Designing a minibinder against ArsC1

The target is the arsenate-mycothiol transferase ArsC1.

Target sequence: MAKPRVLFLCNANSARSLMGEALLRHLAGDRFEAFSAGTEPDRPHEMTLEALRKQNIETSGLASKSLDDFAGQHFDTVIVLCDKAQQACRDWQGSRDEHLYWDIRDPRHIERDNAYEQALQEIRQRLSLWLQLKAHDDRR

Starting binder: NKKRELTLDFIDKMAFAAKYGGEYLEELKKLLDADDPGDEDAKKRFISAIGTVLQLMRNKLKKFLKEYAALN

Modelled complex:
């Protein structure tokens, strides 16, 4: 009963990677085990949590963690959400079968009231595509 | 025999992914034809989705080539 393990990685683990973890758990938690980390972890941003709650997505248990906390571990898929995190994966002490890079703009640097909701929507769209392709690939 | 089955599986998975890429290209073209400046976020979304399809197709190809080579 080993669910595939998916790691979402960004710099601070305060917005984009938490969105990915929460979204995957919400959309397909019965099929995948979701994780997130940061290269320079901070804390969950309240606007991240608010954007998730507006979509009725569970936020309990979300915490910002260092990529180093996952050293030596294996993930079926690693999804990197910024360039800084992409570089950090070269030196990371873990392994992965699949690597994806989704360059998502940091909502903290966007001067719009809905920047966090827009980042969430973009990540949701890419995850939905990924899940559709995985469902097709896994039908045998 | 096993090589044939592996190749047919690869073709099916690639064709399915490519269908999404084609649909996103069609949507992007519609937005460009409309020439509405307010659609900039939508254009970026379809461009990013096409990029995601390409990444997934590249990963499928790498996996296929590795598995095919191992079937000596």
């Amino acid at each position: 009963m080993a669910k595939p393990r998916v790691l979402f990685l960004c710099n601070a683990n305060s917005a984009r990677s938490l969105m990915g973890e929460a979204l995957l758990r919400h959309l397909a938690g019965d099929r995948f085990e979701a994780f997130s980390a940061g290269t320079e972890p901070d804390r969950p941003h309240e606007m991240t949590l608010e954007a998730l709650r507006k979509q009725n997505i569970e936020t309990s248990g979300l915490a910002s963690k260092s990529l180093d906390d996952f050293a030596g571990q294996h993930f079926d898929t690693v999804i990197v959400l910024c360039d800084k995190a992409q570089q950090a994966c070269r030196d990371w002490q873990g392994s992965r079968d699949e690597h994806l890079y989704w360059d998502i703009r940091d909502p903290r640097h966007i001067e719009r009231d809905n920047a966090y909701e827009q980042a969430l929507q973009e990540i949701r769209q890419r995850l939905s595509l990924w899940l559709q392709l995985k469902a097709h690939d896994d039908r045998r | 025999n096993k090589k044939r089955e592996l190749t047919l599986d690869f073709i099916d998975k690639m064709a399915f992914a490519a269908k999404y890429g084609g649909e996103y290209l069609e949507e992007l073209k519609k937005l460009l034809d409309a020439d509405d400046p307010g659609d900039e976020d939508a254009k970026k979304r379809f461009i990013s989705a096409i990029g995601t399809v390409l990444q997934l197709m590249r990963n499928k190809l790498k996996k296929f080539l590795k598995e095919y080579a191992a079937l000596n």

Nothing here is measured in a lab: every structure and every outcome is a computed prediction.

1. Q: S48, on the binder's second helix, hydrogen-bonds to target R126. What does S48→N do?
A: Predicted binding is about the same, so the starting binder remains the working design. Asparagine rests against R126 without the hydrogen bond, and that packing may make up for the loss.

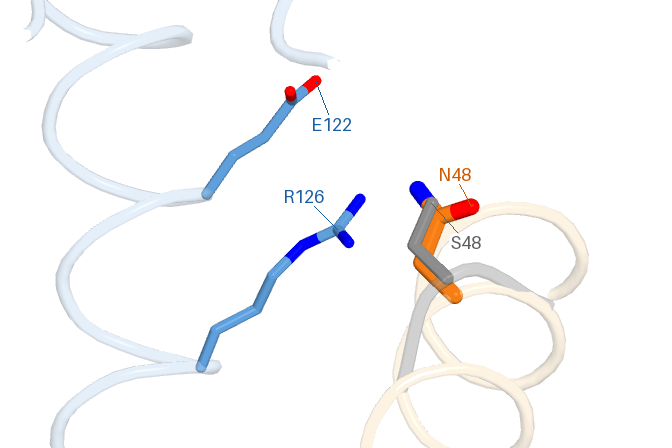
S48→N beside target E122 and R126, with the old side chain gray, the new one orange and target residues blue. The close-ups each come from a single predicted structure, whose polar contacts are dashed; the text goes by what most predictions agree on, which may be fewer bonds.

2. Q: Binder K44, on helix 2, sits near the like charge of target R105. What follows from K44→R?
A: The variant is predicted to bind far more tightly and becomes the working design. R44 packs against R105, hydrogen-bonds to the backbone of target D103 and forms a salt bridge with target E122, while binder D41 pairs with R105. Arginine's broad, hydrogen-bonding tip probably offers enough to outweigh the repulsion.

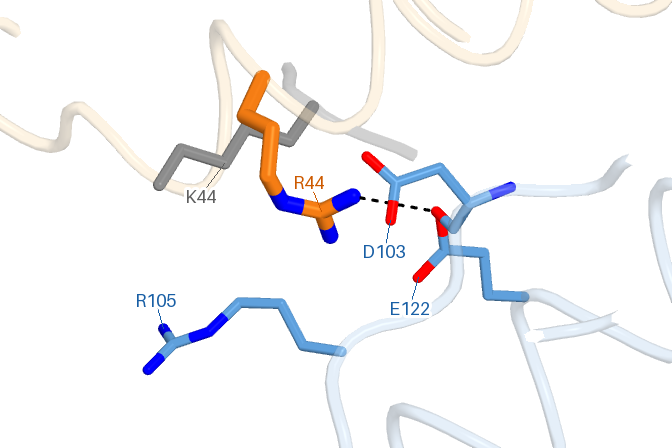
K44→R with target D103, R105 and E122, the old binder overlaid on the new pose.

3. Q: Binder A49, on helix 2, only grazes target R126. How does A49→T fare?
A: It is predicted to bind more weakly, and alanine stays. Threonine merely brushes target Q125, R126 and L129, and binder R44 loses its backbone bond to target D103. The branched side chain may nudge the helix out of position.

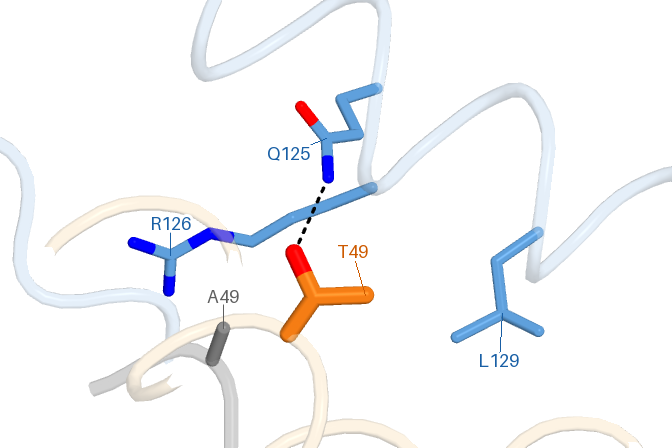
A49→T near target Q125, R126 and L129.

4. Q: In the working design, S48 hydrogen-bonds to both R126 and the D103 backbone on the target. What about S48→E?
A: Predicted binding is far weaker, so serine is kept. Glutamate forms a salt bridge with R126, but neither it nor binder R44 holds the D103 backbone. An attractive charge pair apparently cannot replace those close bonds.

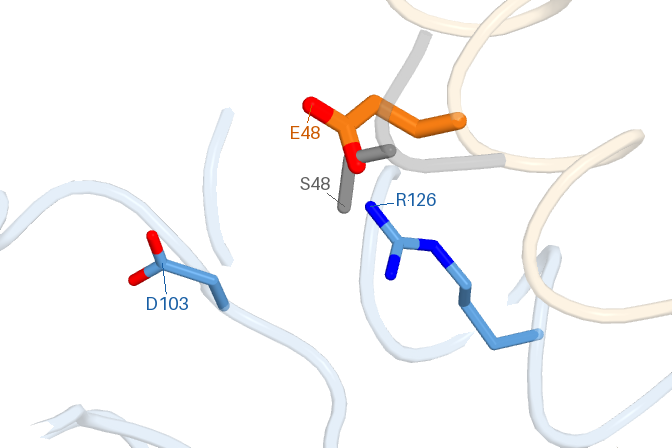
S48→E with target D103 and R126.

5. Q: Binder K60, on helix 2, lies against target L133 and forms a salt bridge with target D137. What happens with K60→L?
A: The mutant is expected to bind more weakly and is set aside. Leucine finds no lasting contact. Binder D9 and K13 gain salt bridges to target R140 and D137, but these seem not to repay the loss of lysine's reach and charge.

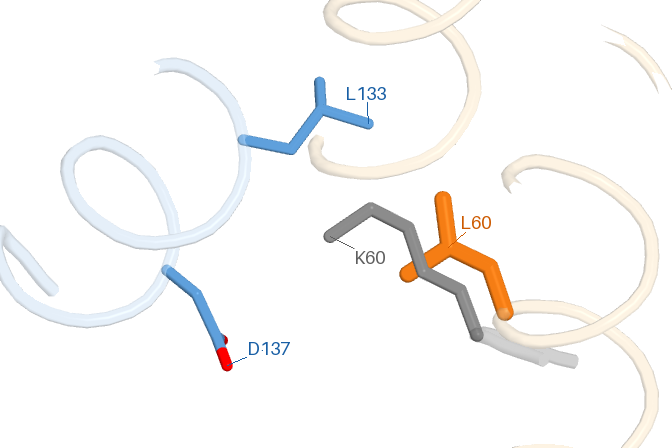
K60→L beside target L133 and D137.

6. Q: Binder Y24, on helix 1, rests on target Q125 and L129. Does Y24→H matter?
A: Yes, it is predicted to bind more weakly, and tyrosine stays. Histidine touches the same residues, so the contacts do not explain the result. Its smaller, more polar ring may cover L129 less well.

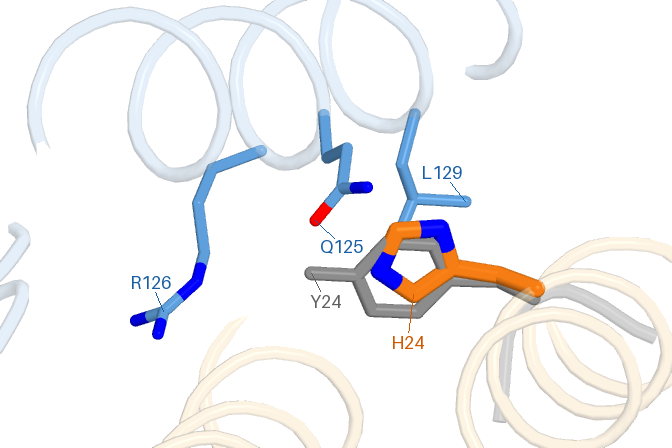
Y24→H with target Q125, R126 and L129.

7. Q: Binder T52, on helix 2, packs against target W102 and R126 and hydrogen-bonds to the latter. What is the effect of T52→I?
A: Modelled binding becomes far weaker, so threonine remains. Isoleucine keeps the packing but has no hydroxyl for R126, and binder R44 lets go of the target's D103 backbone. This spot probably needs a polar group.

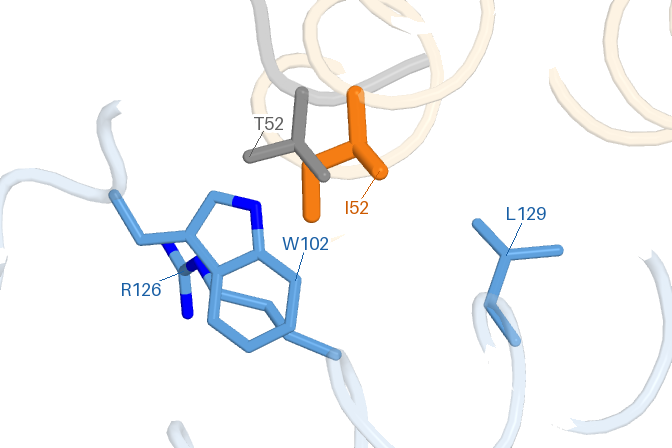
T52→I among target W102, R126 and L129.

8. Q: Binder N59, on helix 2, hydrogen-bonds to the target's E98 and H99 backbone. How does N59→D compare?
A: It is predicted to bind far more weakly and is dropped. Both bonds vanish, and a negative charge now sits beside E98. Aspartate has asparagine's shape but lacks its hydrogen-bond donor, so attraction likely turns into repulsion.

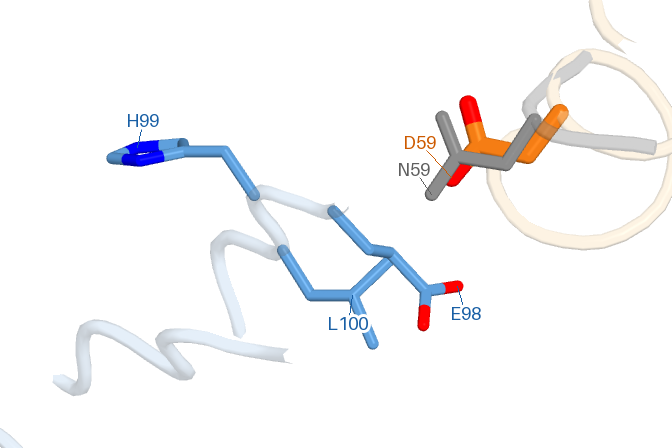
N59→D near target E98, H99 and L100.

9. Q: Binder Q55, on helix 2, lies against target L100 and Y101 and hydrogen-bonds to the Y101 backbone. What does Q55→L bring?
A: The prediction is far weaker binding, and glutamine is retained. Leucine hardly reaches Y101, and binder N59 loses its bond to target E98. The exposed backbone of this target strand seems to need a polar partner.

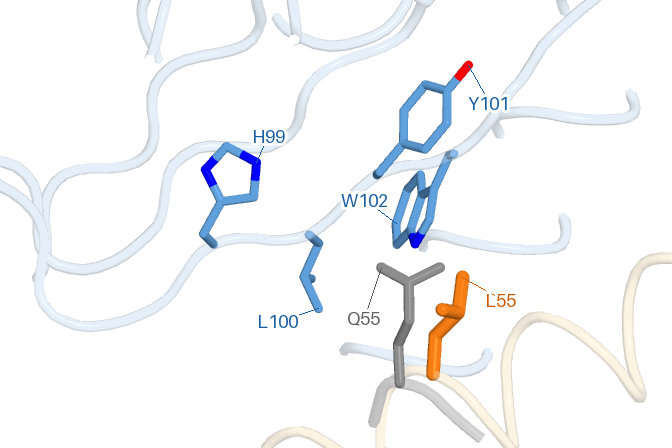
Q55→L alongside target H99, L100, Y101 and W102.

10. Q: Binder Y20, on helix 1, packs against target L129, Q132 and L133. What comes of Y20→A?
A: This variant is predicted to bind more tightly and is carried forward. Alanine only skims those residues, while binder R45 gains packing with target Q118 and a salt bridge to target E122. Removing the ring may let the binder settle better elsewhere.

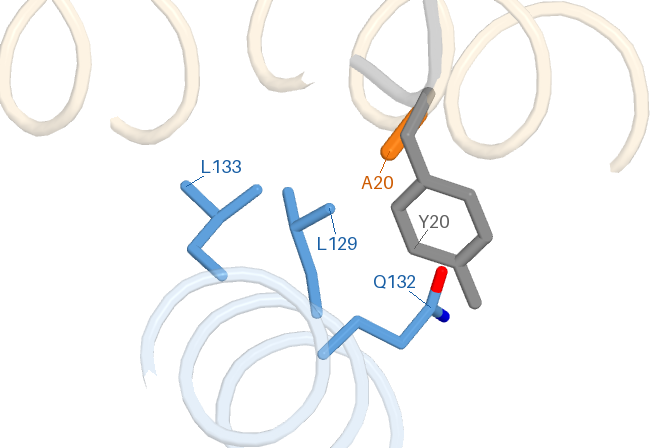
Y20→A facing target L129, Q132 and L133.

11. Q: Binder R45, on helix 2, lies near target R112 and packs against target Q118 and E122, with a hydrogen bond to Q118 and a salt bridge to E122. What does R45→Y do?
A: It is expected to bind far more weakly, so arginine stays. Tyrosine lies against target Q125 instead, and binder S48 and T52 lose their respective bonds to target D103 and R126. The bulky ring probably displaces the helix.

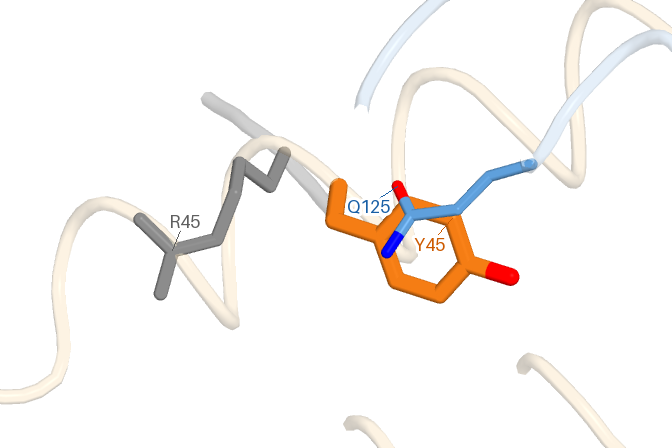
R45→Y with target Q125, the old binder overlaid on the new pose.

12. Q: Binder Y24 still rests on target Q125 and L129. How does Y24→F turn out?
A: Predicted binding hardly changes, and the working design keeps tyrosine. Phenylalanine holds both contacts and also meets target R126. Taken with histidine, this suggests that a large, hydrophobic ring matters more than the hydroxyl.

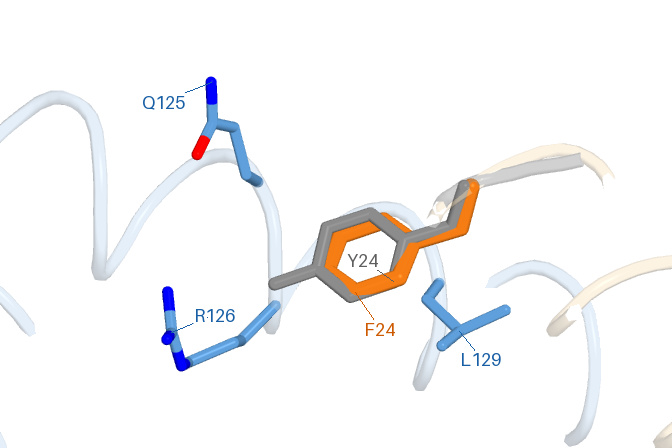
Y24→F with target Q125, R126 and L129.

13. Q: Binder S48 links the target's D103 backbone and R126. What happens with S48→D?
A: The design is predicted to bind far more weakly, and the mutation is discarded. Like glutamate, aspartate pairs with R126 but gives up the backbone bond, and binder D41 parts from target R105. As both acid lengths fail, charge may be the trouble, perhaps because target D103 and E122 are close.

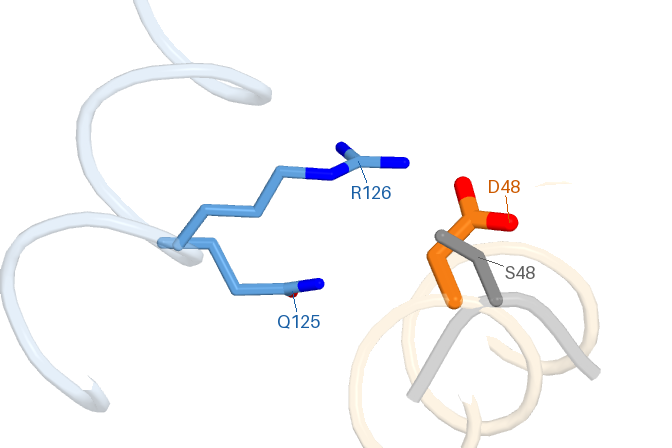
S48→D with target Q125 and R126, the old binder overlaid on the new pose.

14. Q: Starting from the same serine, bonded to target D103 and R126, what does S48→Y give?
A: Computed binding is far weaker, so serine stays. Tyrosine leans on R126 with neither hydrogen bond, and binder R45 loses its salt bridge to target E122. Since asparagine is tolerated in the starting binder, the site appears to suit small, neutral, polar residues.

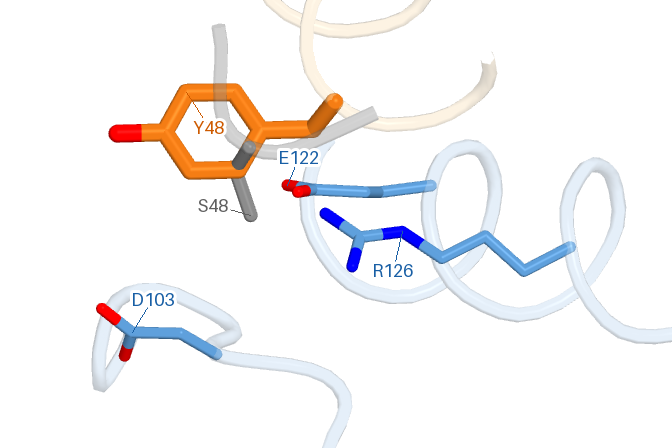
S48→Y among target D103, E122 and R126.

15. Q: Binder A20 lightly brushes target L129, Q132 and L133. Does A20→S matter?
A: Hardly: predicted binding is similar, and alanine is kept. Serine makes the same faint contacts, which suggests that small size counts for more than polarity here.

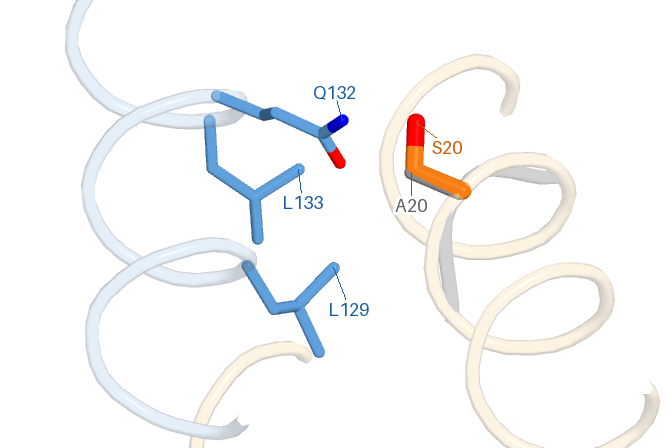
A20→S facing target L129, Q132 and L133.

16. Q: Binder R45 engages target Q118 and E122, close to target R112. How does R45→H fare?
A: It is predicted to bind about as tightly, leaving the working design unchanged. Histidine simply packs against E122, so the salt bridge looks dispensable. Unlike tyrosine, this smaller ring leaves the bonds of binder S48 and T52 intact, which may explain the difference.

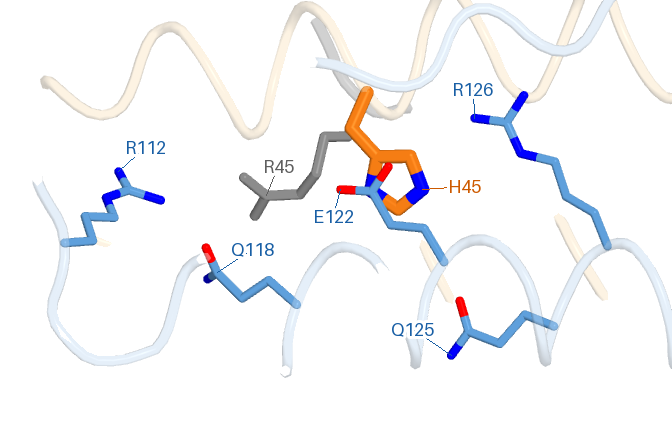
R45→H near target R112, Q118, E122, Q125 and R126.

17. Q: Binder L28, on helix 1, scarcely meets target Q125. What is the effect of L28→Q?
A: The variant is predicted to bind more tightly and becomes the working design. Glutamine hydrogen-bonds to Q125 and binder Y24 gains contact with target R126, although binder R45 loses its salt bridge. An amide likely suits this polar neighbor better than a hydrocarbon does.

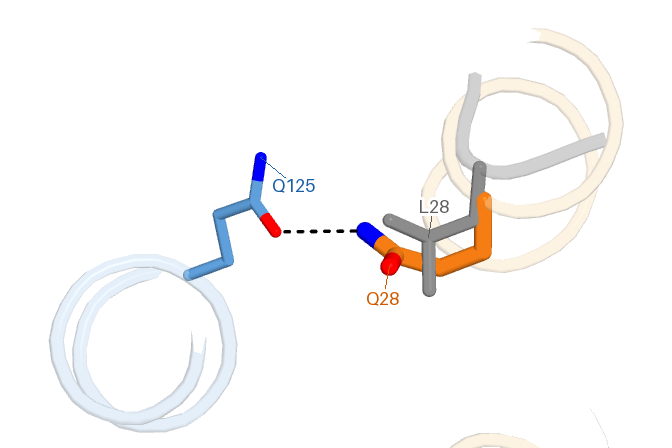
L28→Q beside target Q125.

18. Q: Binder L56, on helix 2, nestles among target L100, L129 and L133. What follows from L56→V?
A: Weaker binding is predicted, so leucine remains. Of those residues valine reaches only L133, and it is probably too short to fill this hydrophobic patch.

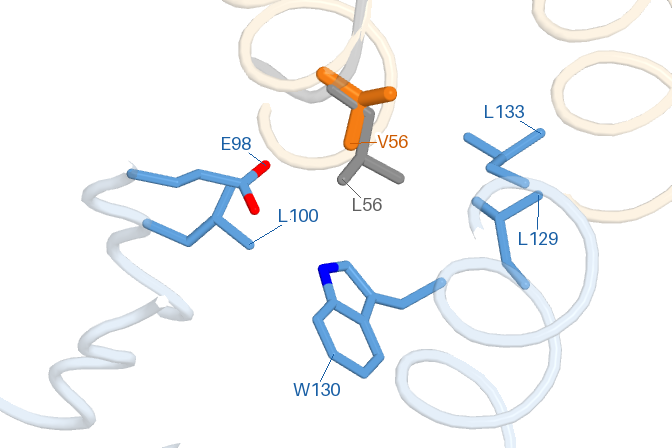
L56→V with target E98, L100, L129, W130 and L133.

19. Q: Binder D41, on helix 2, forms salt bridges with target R105 and R112. What does D41→S do?
A: Predicted binding is essentially unchanged, and aspartate stays. Serine makes no stable contact, so the contacts alone do not explain the tie. Salt bridges to these loop residues may add little when water competes for the charges.

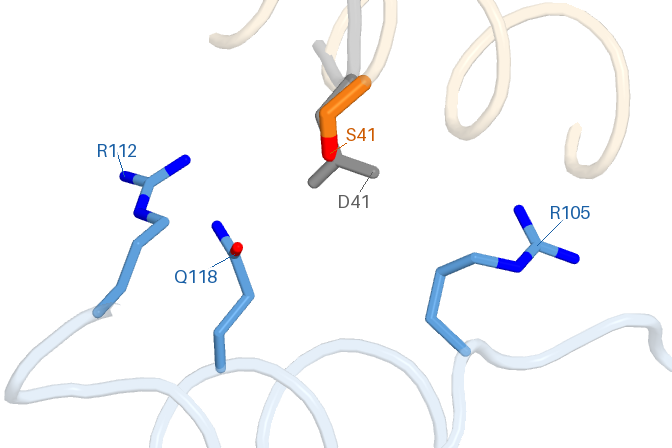
D41→S near target R105, R112 and Q118.

The best design carries K44→R, Y20→A and L28→Q, and is predicted to bind far more tightly than the starting binder.

Final sequence: NKKRELTLDFIDKMAFAAKAGGEYLEEQKKLLDADDPGDEDAKRRFISAIGTVLQLMRNKLKKFLKEYAALN

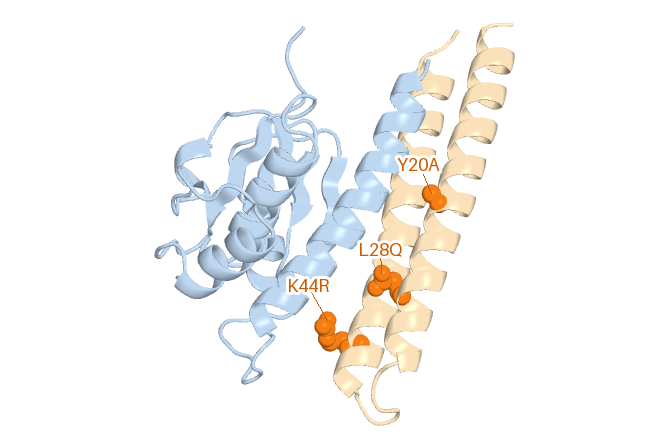
The final complex, with the target pale blue, the binder pale orange and side chains that differ from the start shown as orange spheres.

Against ArsC1, the predictions favor a second helix that supplies well-placed hydrogen bonds, many of them to the target's backbone. Binder R44 and S48 hold the backbone of target D103, Q55 that of Y101, and N59 that of H99, while the hydroxyls of S48 and T52 engage target R126. Further along, leucine at binder position 56 covers the hydrophobic patch and lysine at 60 reaches target D137.

On the binder's first helix, they favor a small residue at 20, tyrosine or phenylalanine at 24, and glutamine at 28 to meet target Q125. There is some freedom at binder position 41, which accepts serine, and at 45, which accepts histidine. The predictions argue against acids at 48 or 59, tyrosine at 45 or 48, threonine in place of alanine at 49, a shorter side chain at 56, and hydrophobic replacements for the polar residues at 52, 55 and 60.